Engineer: The target is UPF0102 protein BURKHO8Y_240212, from Burkholderiales.

Target sequence: MSKSLGDAFEAHALHYLERQRMRLVARNVRCRGGEIDLVMMDERGALVFVEVRARKGRGFADAATSIGVTKRERLVRAAQHYLATWRGALPACRFDVIAFDAGRIRWLPDAFRADES

Starting minibinder: DDDDDDDEIRRILERIYRRLKELLRSDDRESRERLRREIKEDFEELERRVRRLGIDSDLDLRLLLRMFRQFEDGNLFSRTRIRFILSVIAVILR

Structure prediction before any mutation:
């Protein structure tokens, strides 16, 4: 995906999540071995690490199920590095996916379901 | 020696991982209470070994233990929090 097209999807995802009453905390967080597209805070004060994906595909589940183990590891690693500098009490944390499939936006809260294996 | 200690740390993490997954699947009150006690004991043993070995500078283990202590006071056993902890442990075990 080109950089400018990826930036557009990220901006769209950010706007979408803000309409869901979440606020931006950080974006494009990078560390050695990982990156996070968006860091958001929900209404309850949970910290939400967001992966934005755009795919030509067969639908919504394909975007969520197509996240490979390596991508999960990179996102988790980046979240750990981000949280290492977090001051005060750690909020509740989760990983969400925003998927752009076939011209539709889908929000997949708590998308990393370790109990499915 | 250091290799034996690393093996024991890994064994404790694997046990916590398994028990947290079991906790996600449990609806029975007695099973959930037992698992909570076992997980708490596992984390306490992990903390003792990490402190004893002087490896509390390890970023991943430090964060994991910080999450445990803090979430135990709040709501460690919500499904969202358990899933996040499982994700962290899975990365450590790889």

Analyst: Every structure and binding effect here is computed, not measured.

Engineer: Binder F84, in helix 4, nestles against target F49, L83, C93 and F95. Would F84Y help or hurt the predicted interaction?

Analyst: Hurt, badly. The mutant has no reliable modelled pose. Tyrosine's hydroxyl is probably hard to accommodate in this greasy pocket.

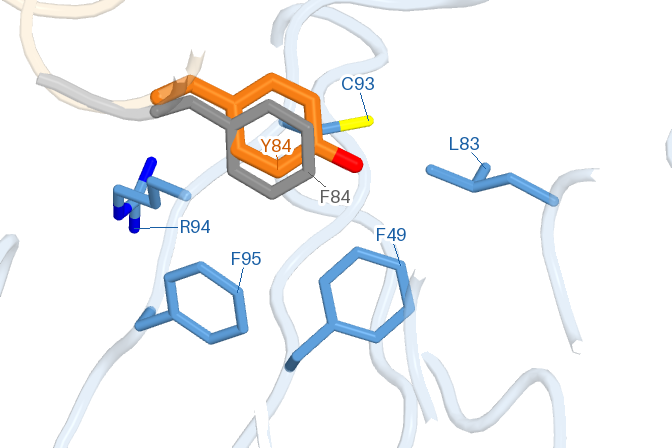
Binder swap F84Y, overlaid on the earlier pose near target F49, L83, C93 and F95, with the old side chain gray, the new one orange and target residues blue. Throughout, dashed lines are the polar contacts of just the one model drawn; the text follows the consensus of the predictions, so the two can differ.

Engineer: In helix 3, binder D60 grazes target Q80, while R66 hydrogen-bonds to the backbone of target W86 and G88 and leans on L90. Rate D60Q with R66M for predicted affinity.

Analyst: Strongly negative, most likely, with no convincing placement. Methionine cannot make arginine's hydrogen bonds, though either swap could be responsible.

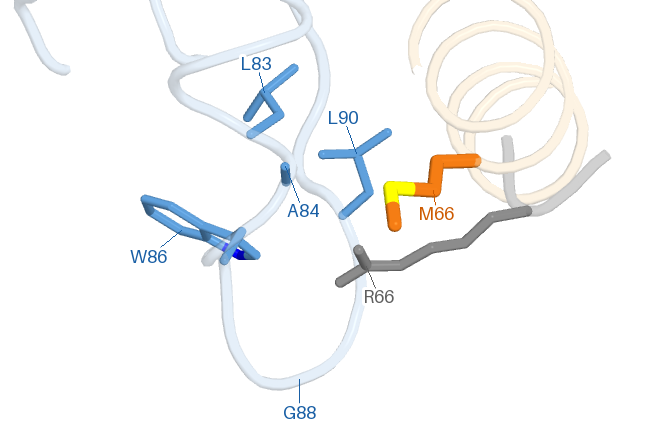
Binder R66M beside target W86, G88 and L90.

Engineer: Back to the binder's ring in the F49 and F95 pocket. Would F84I bind weaker than the starting design, or stronger?

Analyst: Much weaker, the prediction says, and the docking becomes uncertain. Isoleucine is hydrophobic too, but its short, branched shape probably fills the pocket poorly.

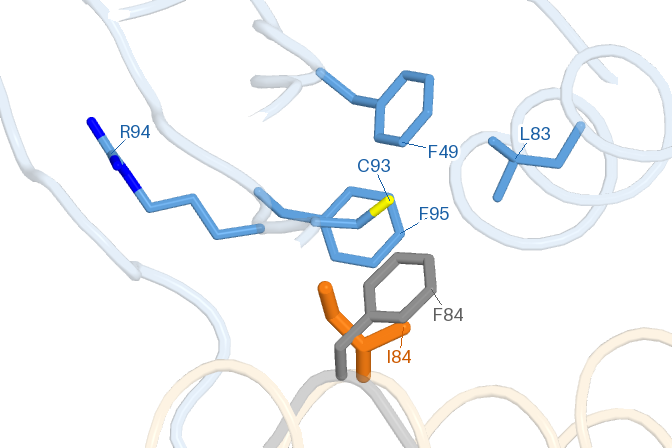
Binder F84I overlaid on the earlier pose, near target F49, L83 and F95.

Engineer: Binder S87 only brushes target V76, F95 and F112, and V88 rests on target Q80. Is S87N with V88M favourable?

Analyst: Yes, predicted favourable, and this becomes the best design so far. N87 packs against V76 and hydrogen-bonds to the F112 backbone. M88 keeps the Q80 contact and adds a hydrogen bond through its own backbone. Longer reach may help, but the credit belongs to the pair.

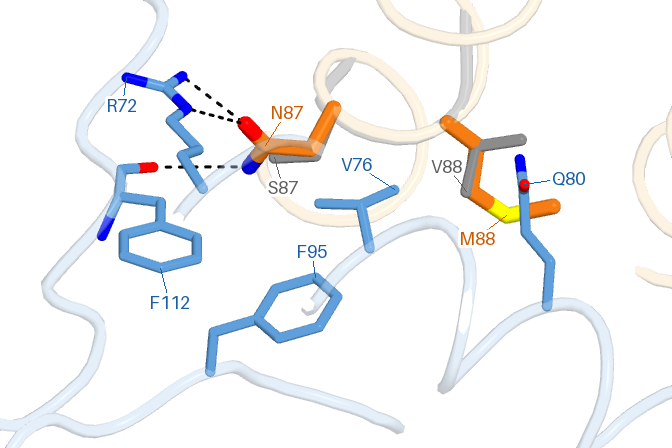
Binder S87N and V88M with target V76, Q80, F95 and F112.

Engineer: Binder R66 holds the target's loop backbone, and F84 now also touches target R94. Would R66K with F84W help or hurt?

Analyst: Hurt heavily, by prediction; no dependable pose emerges. Tryptophan may crowd the pocket, and lysine bridges backbone carbonyls less readily, but their effects can't be separated.

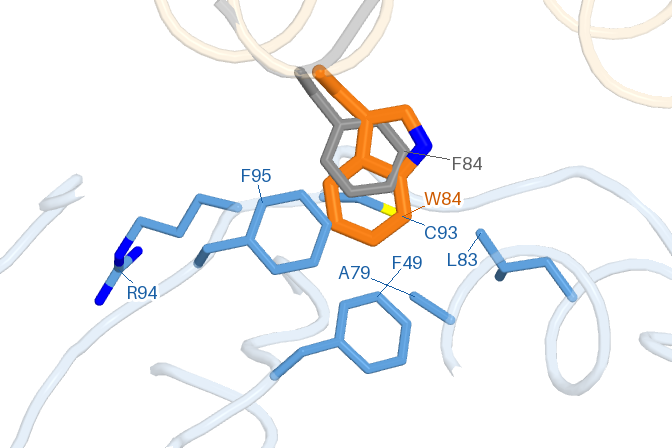
Binder F84W overlaid on the earlier pose, among target F49, A79, L83 and F95.

Engineer: Binder Q70 lies against target A89 and L90, hydrogen-bonding to the L90 backbone. How do you rate Q70S?

Analyst: Very negative for expected affinity, and the binder's position becomes unclear. Serine is probably too short to reach that backbone or cover the loop.

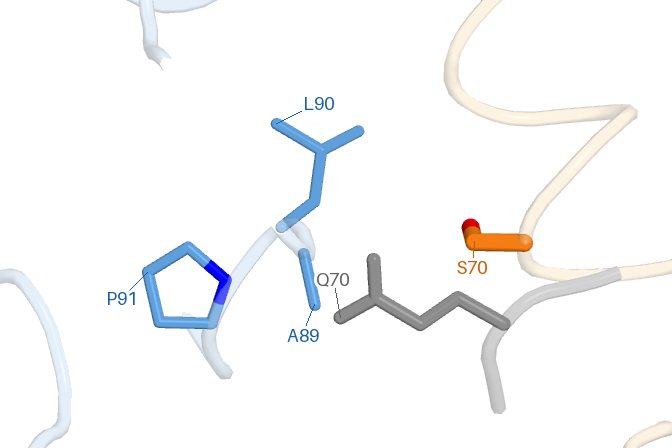
Binder Q70S near target A89, L90 and P91.

Engineer: Binder N87 touches target V76 and bonds to the F112 backbone. Would N87L bind weaker than the best design so far, or stronger?

Analyst: Probably neither; they are predicted roughly equal, so N87 stays. Leucine lies against target V76, F95, F112 and A114 but gives up the hydrogen bond, and binder T80 loses its bond to target D110. Added hydrophobic contact seems to offset the lost polar ones.

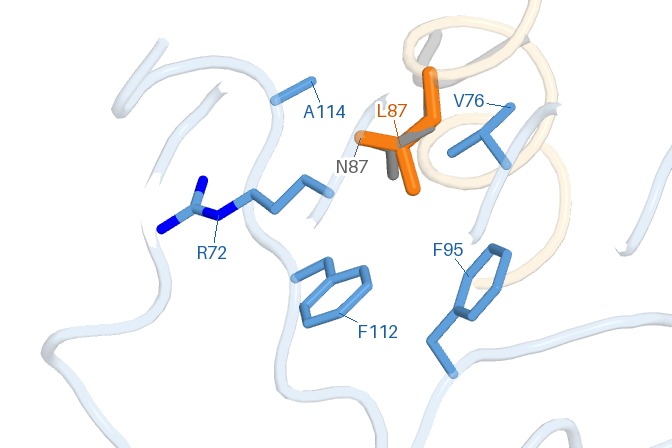
Binder N87L among target V76, F95, F112 and A114.

Engineer: Binder R81 skims target A92, and N87 still meets V76 and F112. Is R81L with N87D a favourable change?

Analyst: No, it is predicted to be highly unfavourable, without a credible pose. Aspartate would put a charge beside hydrophobic residues, a plausible cost, though R81L may contribute.

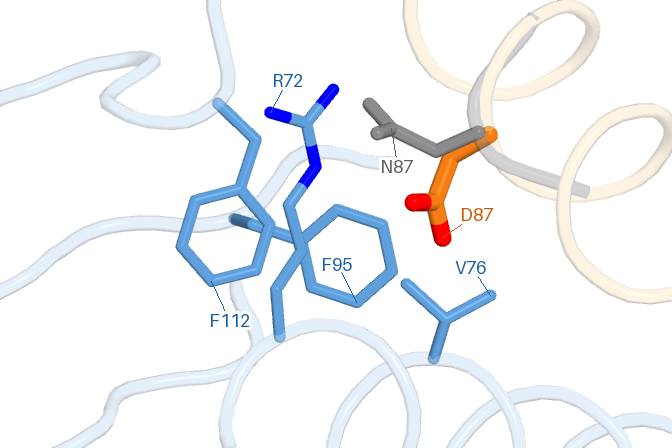
Binder N87D overlaid on the earlier pose, near target V76, F95 and F112.

Engineer: Binder R83 forms salt bridges with target D110 and D115 and lies against the like-charged R113. Would R83K help or hurt?

Analyst: Hurt greatly, in the model. Lysine pairs with D110 and hydrogen-bonds to its backbone, but loses D115 and R113; binder L24 also leaves D115. Arginine's broad, flat tip apparently spans this patch as a single amine cannot.

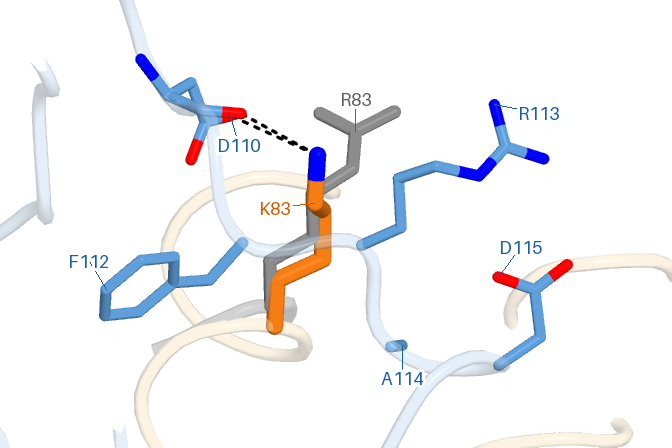
Binder R83K with target D110, R113 and D115.

Engineer: Rate F84L, replacing the binder ring that touches target F49, L83, C93, R94 and F95.

Analyst: Sharply negative, most likely, with no settled pose predicted. Leucine keeps the greasiness, so the pocket seems to need phenylalanine's size and flatness as well.

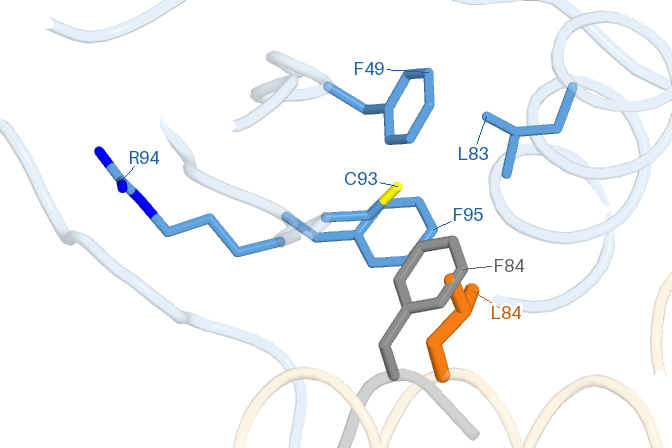
Binder F84L among target F49, L83, C93 and F95.

Engineer: Binder L63 sits against target Q80, L83 and L90. Would L63R bind weaker or stronger?

Analyst: Far weaker is the expectation, and the complex is no longer well defined. A long, charged side chain probably disrupts the packing against the target's leucines.

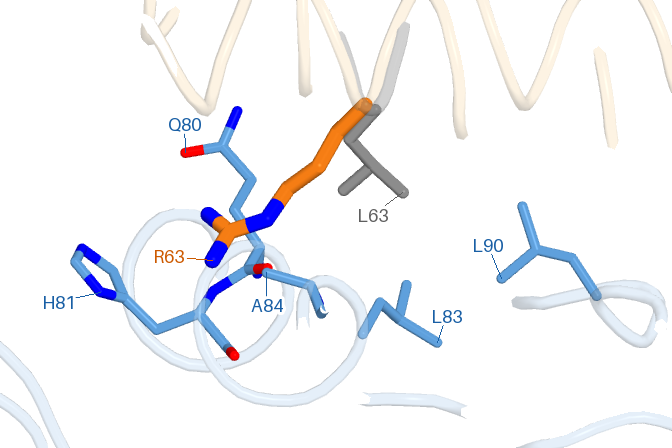
Binder L63R overlaid on the earlier pose, near target Q80, L83 and L90.

Engineer: Binder L86 rests on target A114. Is L86E favourable?

Analyst: No, predicted unfavourable. Glutamate hardly reaches A114, and binder L24 loses target D115. The swap gives up a nonpolar contact, and its charge may be unwelcome near the target's acidic tail.

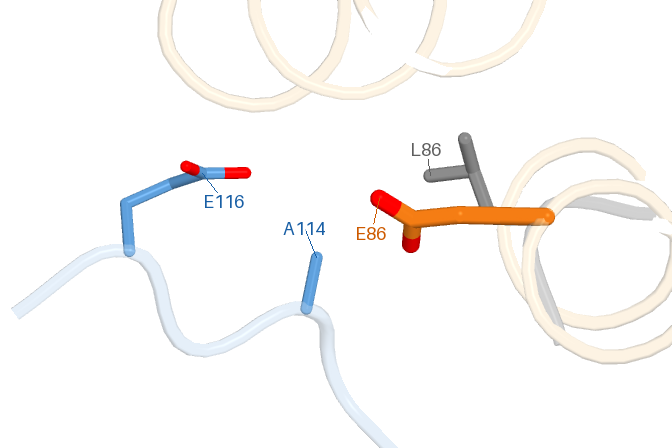
Binder L86E near target A114 and E116.

Engineer: Would R66D alone help or hurt, where the binder's arginine bonds to the backbone of target W86 and G88?

Analyst: Hurt, according to the prediction. Those bonds vanish and D66 only grazes target L90, though binder R81 and V91 pick up target A92 and R77. Aspartate is short and cannot donate to backbone carbonyls, which likely explains the drop.

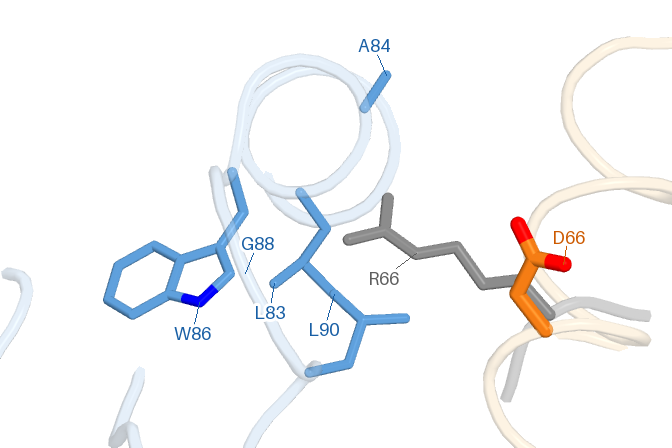
Binder R66D beside target W86, G88 and L90.

Engineer: Binder M67 leans on target L90. Positive, negative or null for M67Q?

Analyst: Strongly negative for predicted affinity, with no trustworthy pose. Glutamine is similar in length but polar, which probably suits the leucine surface poorly.

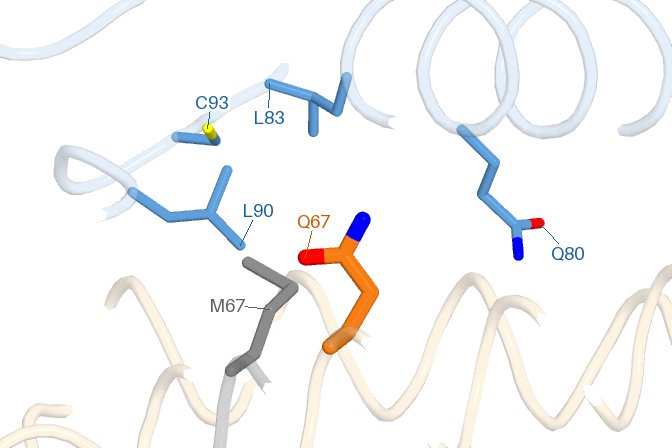
Binder M67Q near target L83, L90 and C93.

Engineer: With N87 and M88 in place, binder F84 still occupies the F49 and F95 pocket. Would F84I now bind weaker or stronger?

Analyst: Much weaker again, and the predicted placement is unreliable. The nearby swaps evidently don't make up for the missing ring.

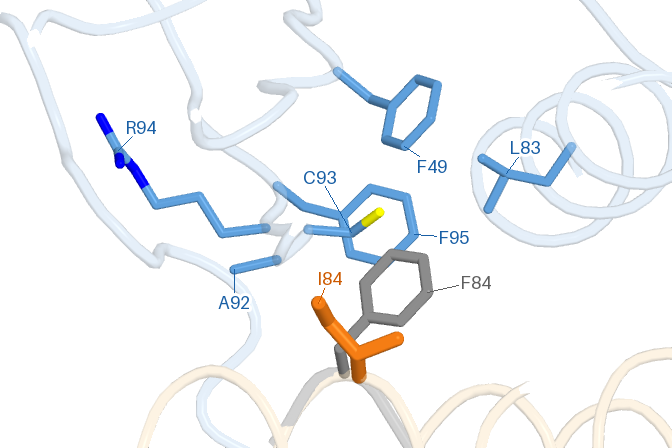
Binder F84I overlaid on the earlier pose, near target F49, C93, R94 and F95.

Engineer: Is M67Y favourable, at the binder methionine that touches target L90?

Analyst: Yes, predicted favourable, making it the best design so far. Tyrosine keeps L90, reaches target C93 and hydrogen-bonds to its backbone, while binder F71 gains target P91 and A92. The ring likely preserves the hydrophobic contact while delivering a hydroxyl to the strand. That appears to outweigh binder F84 losing target R94 and M88 losing its hydrogen bond.

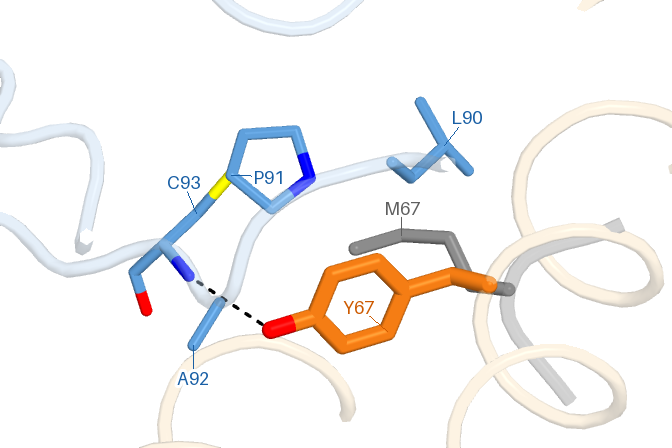
Binder M67Y with target L90, P91, A92 and C93.

Engineer: Binder L24, in helix 1, has no consistent target contact in this design. Would L24I help or hurt?

Analyst: Neither, really, as modelled, so L24 stays. I24 touches target D115, and binder R83 regains its salt bridge there. The contacts don't explain why this brings no gain.

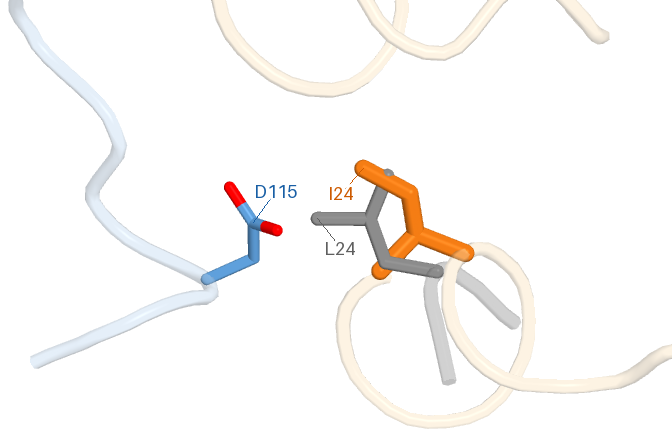
Binder L24I beside target D115.

Engineer: Binder R83 pairs with target D110 and lies along R113, and F84 fills its pocket. Rate R83K with F84I.

Analyst: Very negative, most likely; the prediction finds no firm pose. Each swap was damaging alone in earlier designs, and Y67 doesn't rescue the combination.

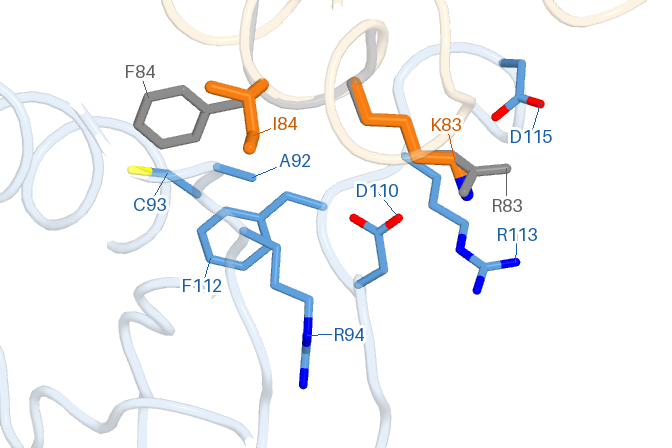
Binder F84I and R83K overlaid on the earlier pose, near target C93, D110 and R113.

Engineer: Binder D60 just brushes target Q80, and R69 makes no lasting contact. Would D60R with R69N bind weaker or stronger?

Analyst: Stronger, by prediction, and both swaps are kept. R60 lies against Q80, which binder M88 no longer touches, and N69 stays clear of the target. Arginine's reach may help, but neither swap appears alone, and this small change in contacts is an incomplete explanation.

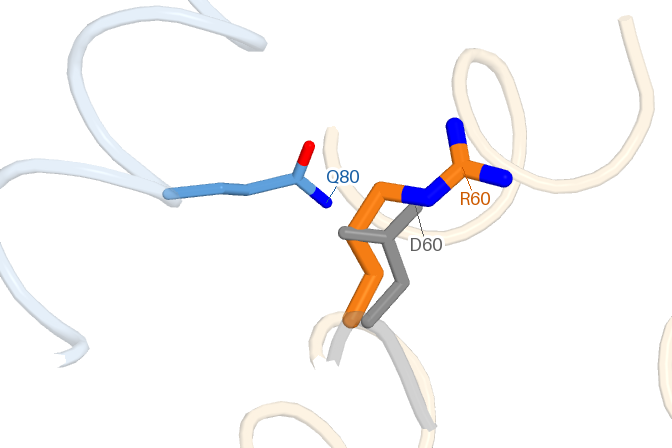
Binder D60R beside target Q80.

Engineer: Which design is best overall, and what does this target want?

Analyst: That last mutant, carrying D60R, M67Y, R69N, S87N and V88M. It has a confidently modelled interface and is predicted to bind far better than the start.

Final sequence: DDDDDDDEIRRILERIYRRLKELLRSDDRESRERLRREIKEDFEELERRVRRLGIDSDLRLRLLLRYFNQFEDGNLFSRTRIRFILNMIAVILR

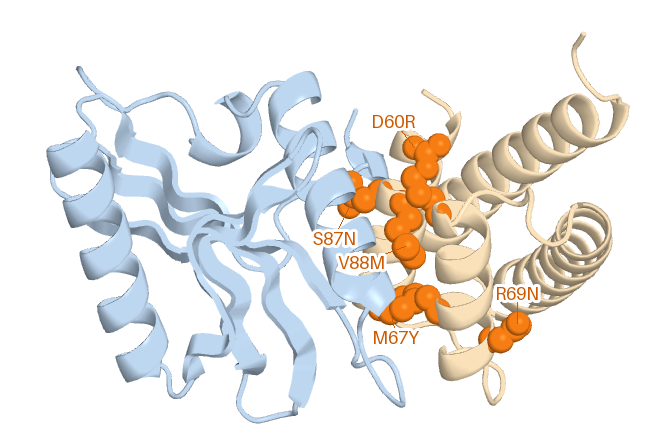
The final complex, with the target pale blue, the binder pale orange and side chains that differ from the start as orange spheres.

Analyst: On binder helix 4, the predictions favor phenylalanine at 84, in the pocket of target F49, L83, C93 and F95, and arginine at 83, by target D110 and R113. Leucine suits 86, and 87 accepts either a hydrogen-bonding asparagine or a well-packed leucine.

On helix 3, they favor leucine at 63 and tyrosine at 67 against target L90, with R66, Y67 and Q70 hydrogen-bonding to the target's backbone from W86 to C93. R60 with N69 is favoured as a pair.

They argue against reshaping the ring at 84, putting lysine at 83, shortening the hydrogen-bonding side chains at 66 and 70, or replacing the hydrophobic contacts with arginine at 63, glutamine at 67 or glutamate at 86.